The surface covered by this binder consisted of one face of a helix, an adjoining glycine-rich loop with aromatic side chains at either end, and part of a long N-terminal stretch rich in alanine, proline and charged residues. It belonged to a bacterial DUF1801 domain-containing protein, and the binder was a helical minibinder of 93 residues.

Target sequence: MAHRKSQKKTTKRAEAAKPEEPEPWFIEFFRRHEDDDADQSVPGKTFLEGCPDKVRQTMLAVLKAVAEAPPPSFSGGGYWEAMHDEMKGYYEIRVNGPKREHFRLFCLLERGGVDVGLKGPSIVIITGMSKKFRTTFRNRDYEAVRELADEYKKRTPRSVLS

Starting binder: MSREKFEEIVDYLVDRGLYPLVVLILKFRAYTSNPRYYLEKIVEELRKYLKSNGEDDEVIRKIYERFREILRNYGDGVSYEKFFEFFEELLER

Computed backbone of the complex, before any changes:
């Protein structure tokens, strides 16, 4: 084939050009307002602290990956999923742990975070919970997540622990 | 690649404390727009691990050597799927 063109060889050390990545989103933990909880607990942080180390670290890695490739770009691979029906608008991080347990971390996205007193676009961790394999969370369990999210949404500025 | 196999890869990396690599692999799987940049970052994290406390981790060393080869030949049709297939083969041994 006579279509091969002579090309100048590049002998320079070539570093890959940095891609134009979006500015990473902030990761925020919902902190209960003192009017709702005198202790101002942080349910998502308490949950993660109680997780096995490998579950916690995997969830933090997923959070970081999503923050750096925010939806719709991040496809999840089962680790990050949009929720449906009465949980529409929620996202869950899904990690399996030792002893046949499913761990879930429930998140909201605040694309307009500045408008609600956050530093910028944010992933907001509401709470987490776990269950054994072959069981399902009850409707009341999801209701508890939504109640905490409602507390979070009532405040402007949003109540978070950065 | 099956979800179960991908989770095995992540578990393997988590067991070794390679959390920056887990982040890169999750992003790499999510993004398809700049594979070379992410492959370079993955190679760097593998090199760091091997230099620190992983010199005798034969699986990670083979992955590192393979990824360096892929980068050397970038543009020859190499994809991130080849990385995960190779990794799966090593883990099944």
């Amino acid at each position: 084939m006579a279509h091969r063109k002579s090309q100048k060889k590049t002998t320079k050390r070539a570093e890959a050009a940095k891609p134009e990545e979006p500015e990473p989103w902030f990761i925020e933990f919902f902190r209960r307002h003192e009017d709702d909880d005198a202790d101002q607990s942080v349910p998502g942080k308490t949950f993660l602290e109680g997780c096995p180390d490998k579950v916690r670290q995997t969830m933090l890695a997923v959070l970081k990956a999503v923050a750096e490739a925010p939806p719709p770009s991040f496809s999840g691979g089962g680790y990050w999923e949009a929720m449906h029906d009465e949980m529409k608008g929620y996202y869950e991080i899904r990690v399996n742990g030792p002893k046949r347990e499913h761990f879930r971390l429930f998140c909201l996205l605040e694309r307009g975070g500045v408008d609600v007193g956050l530093k910028g676009p944010s992933i907001v961790i509401i709470t987490g919970m776990s269950k054994k394999f072959r069981t399902t969370f009850r409707n009341r369990d999801y209701e508890a997540v939504r109640e905490l999210a409602d507390e979070y949404k009532k405040r402007t500025p949003r109540s978070v622990l950065s | 690649m099956s979800r179960e196999k991908f989770e095995e890869i992540v578990d393997y990396l988590v067991d070794r404390g390679l959390y920056p690599l887990v982040v890169l692999i999750l992003k790499f799987r999510a993004y398809t727009s700049n594979p070379r940049y992410y492959l370079e970052k993955i190679v760097e994290e593998l090199r760091k691990y091997l230099k620190s406390n992983g010199e005798d981790d034969e699986v990670i060393r083979k992955i590192y050597e393979r990824f360096r080869e892929i980068l050397r030949n970038y543009g020859d049709g190499v994809s991130y799927e080849k990385f995960f297939e190779f990794f799966e083969e090593l883990l099944e041994r």

All structures and outcomes here were computed, and none was checked by experiment.

In the starting model, the binder's first helix lay against the target's Tyr79 and Lys54. Its second helix ran along the target helix from Gln57 to Glu68 and reached Phe74, while its third met the N-terminal stretch. Mutations always refer to the binder, and each step was compared with the working design, meaning the best one up to that point.

The first step, A30E, was predicted to be tolerated, with no real gain or loss. The binder's Ala30 had rested against the target's Phe74. Glutamate kept that contact and added hydrogen bonds to the target's Ser75, including its backbone. A plausible reason this bought nothing is that polar groups give up bonds to water when they bond to a partner. The mutation was not kept.

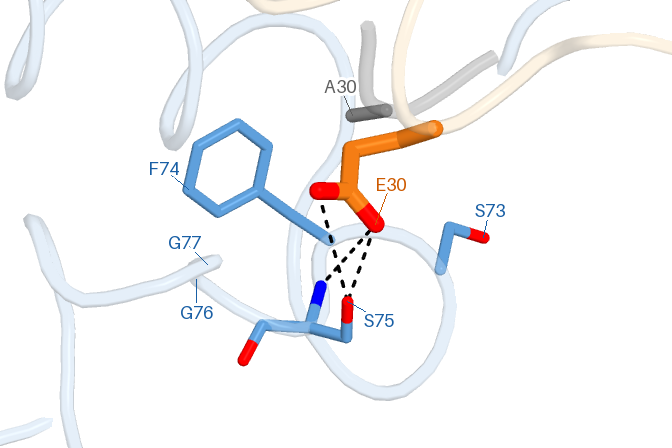
A30E beside the target's Phe74 and Ser75, with the old side chain in gray, the new one in orange and target residues in blue. The close-ups each come from a single predicted structure, whose polar contacts are dashed; a bond that most other predictions lack is treated as absent in the text.

Y38H left predicted affinity essentially unchanged. Tyr38, in the binder's third helix, had formed a hydrogen bond with the target's Glu21, which the shorter histidine only grazed. The binder's Tyr31 and Arg36 also lost some packing. That hydrogen bond therefore looked dispensable, but with nothing gained, tyrosine stayed.

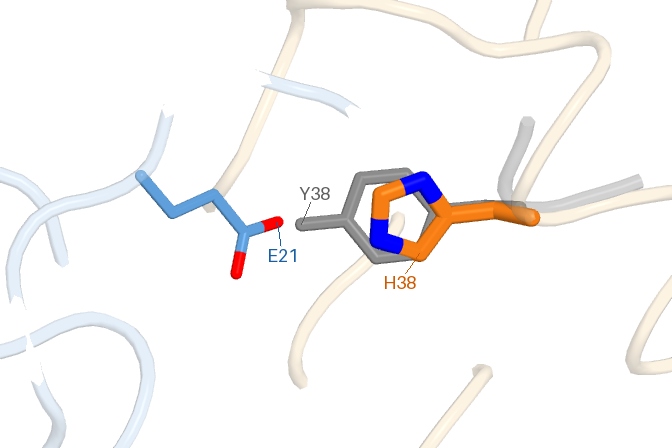
Y38H and the target's Glu21.

With V10A/L26K/E40K, predicted affinity decreased sharply, and the binder could no longer be placed reliably on the target. Before the change, the binder's Val10 had touched the target's Tyr79, its Leu26 had sat among the target's Val62, Ala65, Phe74 and Tyr79, and its Glu40 had bonded to the backbone of the target's Ala16. Putting a charged lysine into that hydrophobic patch was the likeliest cause, although the smaller residue at 10 and the charge reversal at 40 could have contributed. All three were discarded.

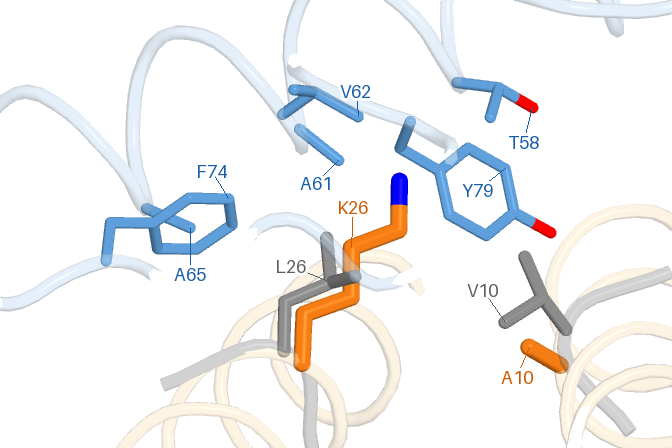
L26K and V10A laid onto the earlier design's pose, with the target's Val62, Ala65, Phe74 and Tyr79.

V59E was predicted to be advantageous. The position lay in the binder's fourth helix, and neither valine nor glutamate made lasting contact with the target, so the contacts did not explain the gain. Glutamate generally suits a helix better than a beta-branched valine, which may have helped the binder's own fold. This variant became the working design.

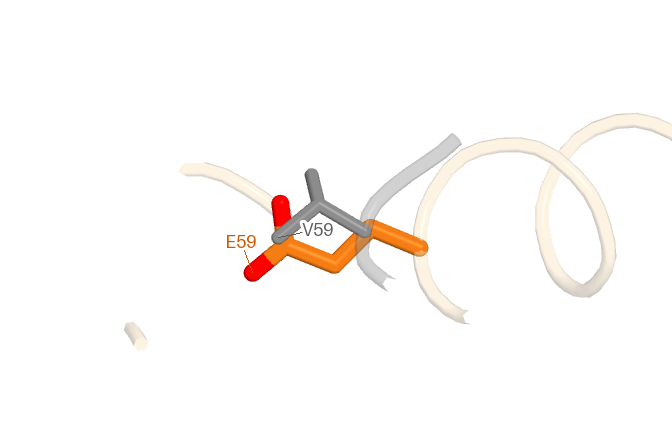
V59E, with no target residue close enough to be drawn.

The next step, R3N/E7F/A30S, made no appreciable difference to predicted affinity. Asparagine gave up the salt bridge from the binder's Arg3 to the target's Glu81, but also removed a positive charge from near the target's Arg94. Phenylalanine at 7 kept the contact with the target's Tyr79 and extended it to Gly78. Serine at 30 stayed against the target's Phe74 and bonded to the backbone of Ser75. Gains and losses may have cancelled, or each may have been minor. The working design remained the V59E variant.

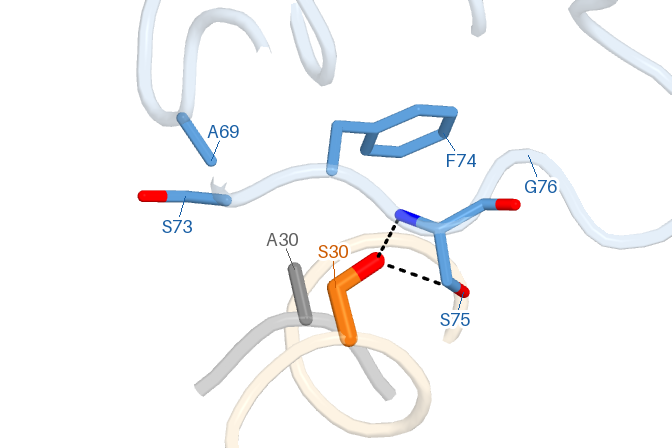
A30S with the target's Ser73, Phe74 and Ser75.

R36K/E89N was also predicted to be tolerated. The binder's Arg36 had lain against the target's Ala16 and Arg13, the latter an awkward neighbour of the same charge. Lysine retained only the Ala16 contact, perhaps trading a little packing for less repulsion. Position 89, in the fifth helix, was away from the interface with either residue. Neither mutation was carried forward.

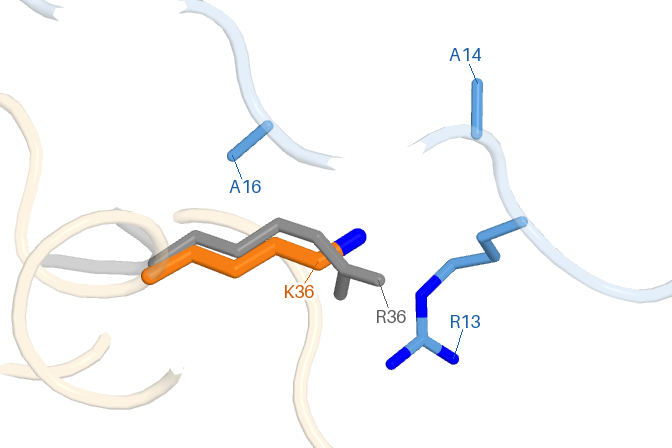
R36K near the target's Arg13, Ala14 and Ala16.

Predicted affinity held level with D76S. This binder loop position had no steady contact with the target as aspartate or as serine. The binder's Arg36 was no longer close to the target's Arg13, but that brought no evident benefit, and aspartate was retained.

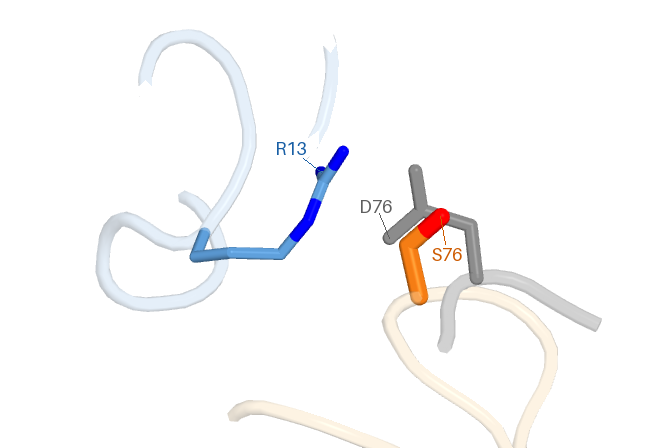
D76S and the target's Arg13.

V23Y/R66V was predicted to be severely damaging. Val23, in the binder's second helix, had fitted against the target's Ala61, Lys64 and Ala65. Tyrosine lost Ala61 and reached toward the target's Glu68, making a hydrogen bond there. Meanwhile the binder's Val22 came away from Ala61 and its Leu26 from Phe74, as though the large ring had propped the helices apart. Position 66 made no lasting target contact, though an effect of valine on the fold could not be excluded. The pair was rejected.

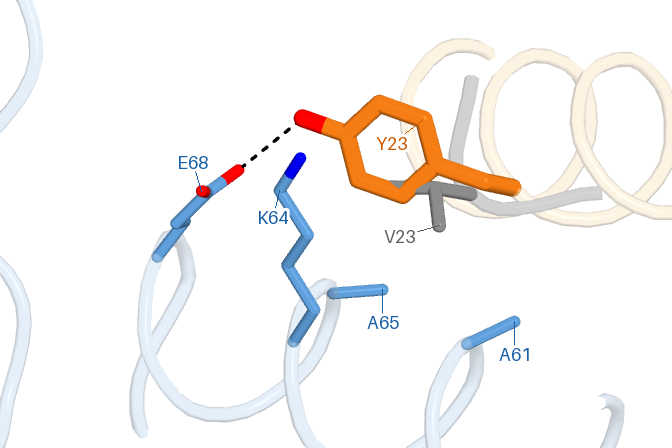
V23Y against the target's Ala61, Lys64, Ala65 and Glu68.

A large drop in predicted affinity followed V10P/Y37M/E69Q. The binder shifted on the target, and its residues 6, 7 and 10 all lost the target's Tyr79. Proline lacks the backbone NH needed within a helix, so it may have distorted the first one. Methionine at 37 also abandoned tyrosine's contacts with the target's Lys18 and Pro19 in favour of Glu21, while binder position 69 stayed off the interface. The blame could not be divided, and none was kept.

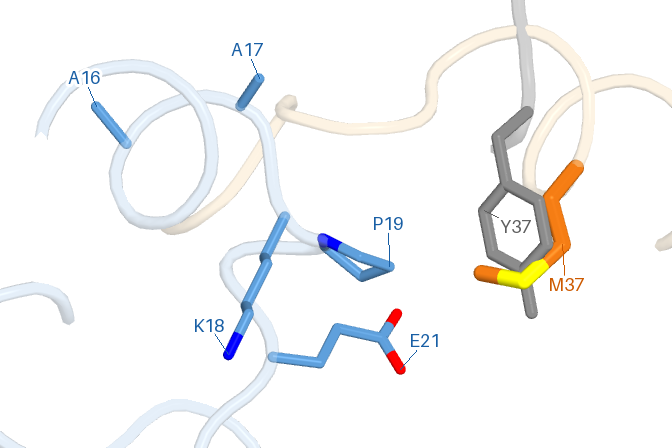
Y37M with the target's Lys18, Pro19 and Glu21.

D11S/V23P/R66Q decreased predicted affinity greatly. Here the contacts offered little explanation: proline at 23 still touched the target's Ala61, Lys64 and Ala65, serine at 11 skimmed the target's Tyr79 as aspartate had, and position 66 remained uninvolved. Proline within the binder's central contact helix was the natural suspect on backbone grounds, but it was not tested alone. The working design was unchanged.

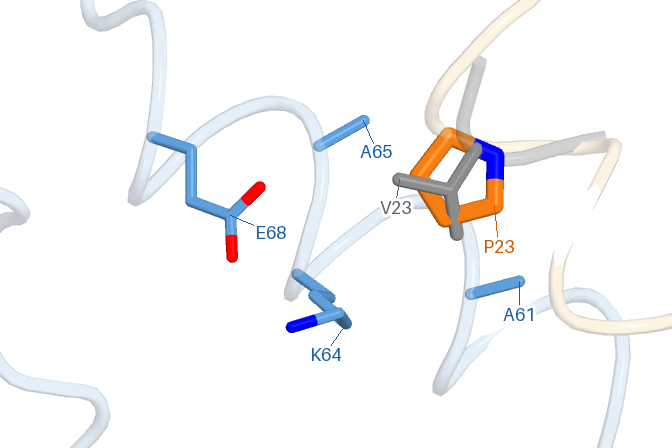
V23P facing the target's Ala61, Lys64 and Ala65.

With V14A/G77D, predicted affinity increased. The binder's Val14 had touched the target's Lys54 and Thr58. Alanine kept only Lys54, and the binder's nearby Asp11 gained a salt bridge to that lysine. The smaller, helix-friendly side chain may have made room for the charges to pair. Binder loop position 77 had no steady target contact before or after, yet an indirect contribution remained possible. Both mutations entered the working design.

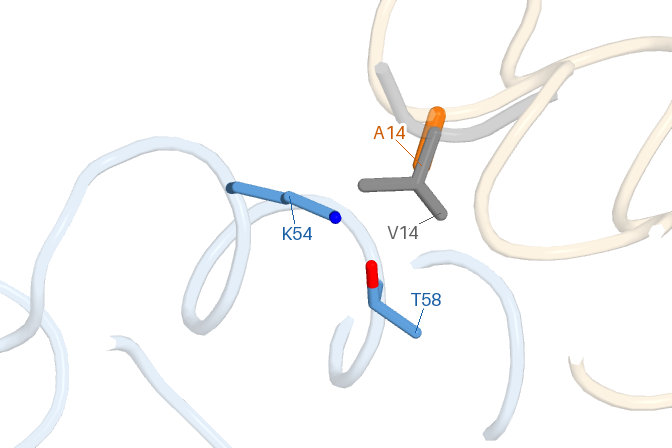
V14A beside the target's Lys54 and Thr58.

The combination D11E/A30S/E69D was predicted to be advantageous. Glutamate at 11 preserved the salt bridge to the target's Lys54, serine at 30 added its bond to the backbone of the target's Ser75 while still touching Phe74, and position 69 stayed clear of the target. The binder's Phe6 and Arg29 picked up contacts with the target's Gly77, suggesting a closer fit to the glycine-rich loop, although its Asn34 left the target's Pro19. Since A30S had already appeared in a neutral step, its hydrogen bond could not simply be given the credit. All three were carried forward.

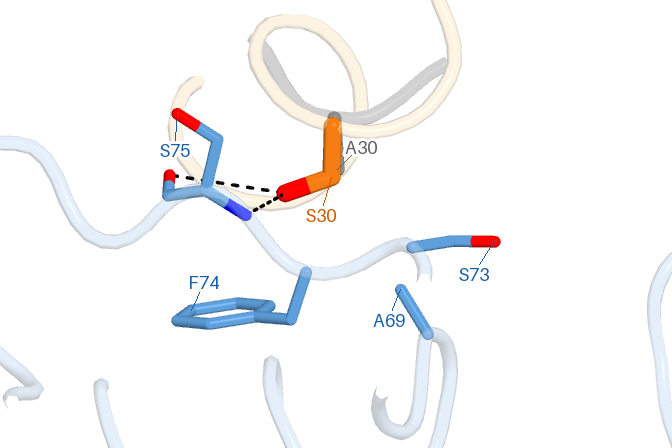
A30S next to the target's Phe74 and Ser75.

R36Y/D76E lowered predicted affinity steeply. In the working design, the binder's Asp76 now formed a salt bridge with the target's Arg13, and its Arg36 lay against Arg13 and Ala16 while bonding to the backbone of the target's Ala14. Tyrosine kept only Ala16, and glutamate touched Ala14 instead of pairing with Arg13. The binder's Glu40 also lost its bond to the Ala16 backbone. Lysine at 36 and serine at 76 had been tolerated in an earlier design, so the loss may have reflected these particular replacements or a polar network that had since become more important. Both were dropped.

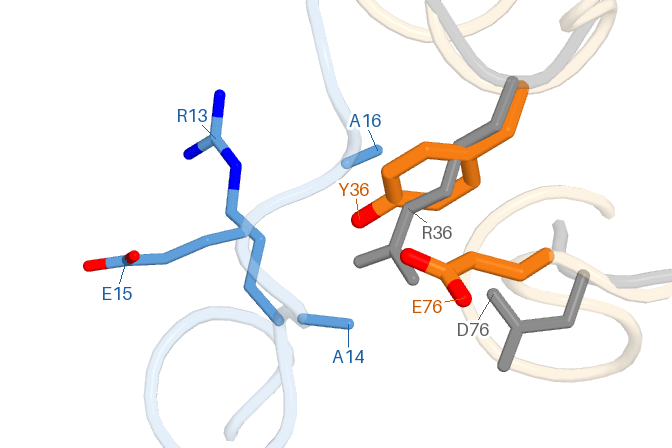
R36Y and D76E with the target's Arg13, Ala14 and Ala16.

V23Y/R29H/R72A was predicted to do heavy damage. Tyrosine again exchanged the target's Ala61 for a hydrogen bond to Glu68, and the binder's Val22 and Leu26 lost Ala61 and Ala65, respectively. Histidine at 29 only brushed the target's Ser75 and Gly77, where arginine had made firmer contact. Position 72 was marginal with either side chain. The variant was set aside, with tyrosine implicated but not yet isolated.

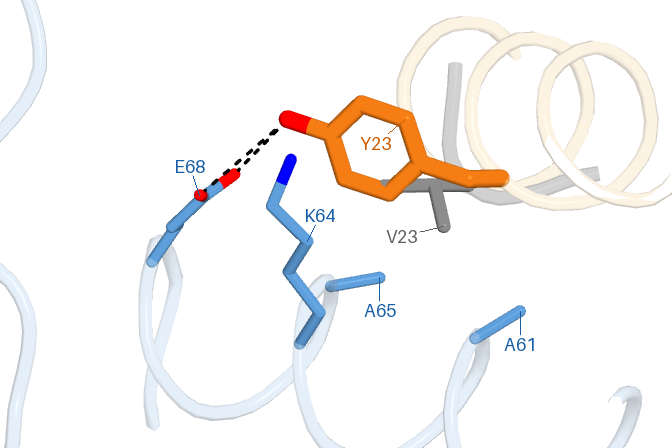
V23Y with the target's Ala61, Lys64, Ala65 and Glu68.

V23Y on its own caused a large decrease in predicted affinity, showing that this mutation was sufficient for the damage. The ring kept all of valine's target partners and added the hydrogen bond to Glu68, while the binder's Tyr19 slid from the target's Thr58 toward Lys54. Valine probably matched the shallow, alanine-lined surface, whereas tyrosine forced its neighbours to readjust. More contacts did not make a better modelled interface, and valine stayed.

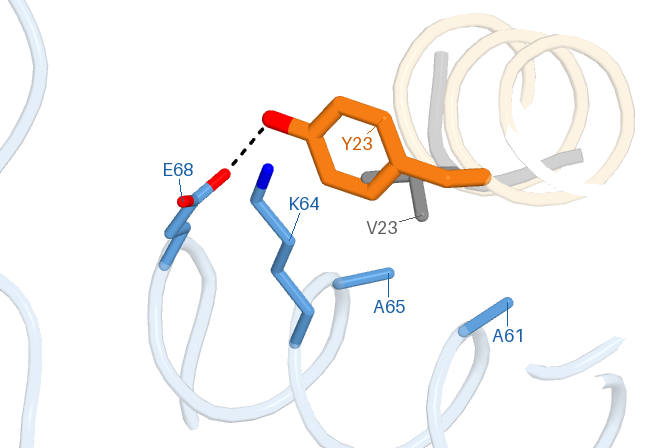
V23Y alone, beside the target's Ala61, Lys64, Ala65 and Glu68.

For E7R/V23Y, predicted affinity decreased, though less drastically. Arginine only grazed the target's Tyr79 and Asn96, whereas the binder's Glu7 had rested against Tyr79. Tyrosine again bonded to the target's Glu68 and lost Ala61, and the binder's Glu11 lost its salt bridge to the target's Lys54. Nothing in these contacts accounted for the milder penalty. Neither mutation was adopted.

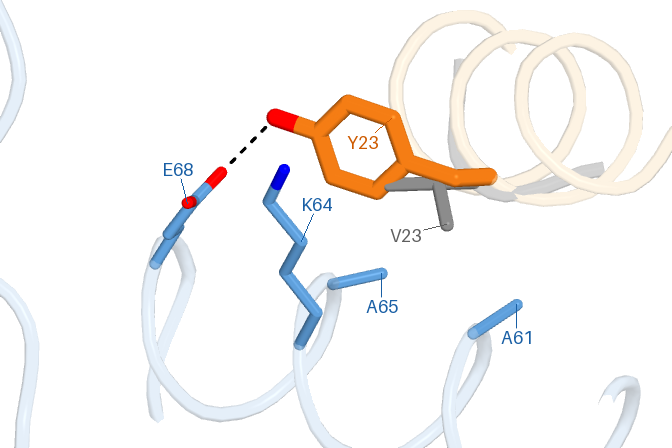
V23Y in the E7R/V23Y variant, with the target's Ala61, Lys64, Ala65 and Glu68.

The best design overall therefore carried D11E/V14A/A30S/V59E/E69D/G77D. Its predicted binding was far better than that of the starting design, and its interface was modelled with confidence.

Final binder: MSREKFEEIVEYLADRGLYPLVVLILKFRSYTSNPRYYLEKIVEELRKYLKSNGEDDEEIRKIYERFRDILRNYGDDVSYEKFFEFFEELLER

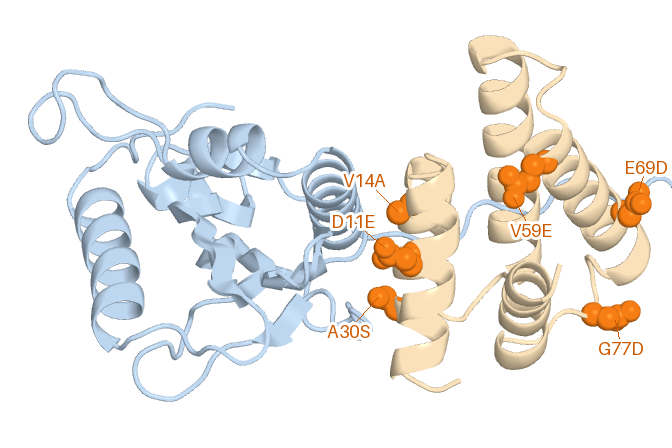
The whole final complex, with the target in pale blue, the binder in pale orange and the side chains that differ from the start as orange spheres.

For this target, the predictions favored an intact second helix with compact hydrophobic side chains at its centre: binder Val22 and Val23 against the target's Ala61 to Ala65 face, and Leu26 against its Val62, Ala65 and Phe74. Beside them, the binder's Lys27 paired with the target's Glu21 and Glu68, and position 30 accepted alanine, serine or glutamate. On the first helix, the favored design set Phe6 and Val10 against the target's Tyr79, with a small Ala14 and acidic Glu11 and Asp15 around the target's Lys54. The binder's Arg36, Tyr37, Glu40 and Asp76 held the target's N-terminal stretch through packing, backbone hydrogen bonds and a salt bridge. Away from the interface, glutamate was preferred to valine at binder position 59.

The clearest thing to avoid was tyrosine at binder position 23, even with its extra hydrogen bond. The predictions also went against combinations that put lysine at 26, placed proline in either of the first two helices, or replaced Arg36 and Asp76 with tyrosine and glutamate.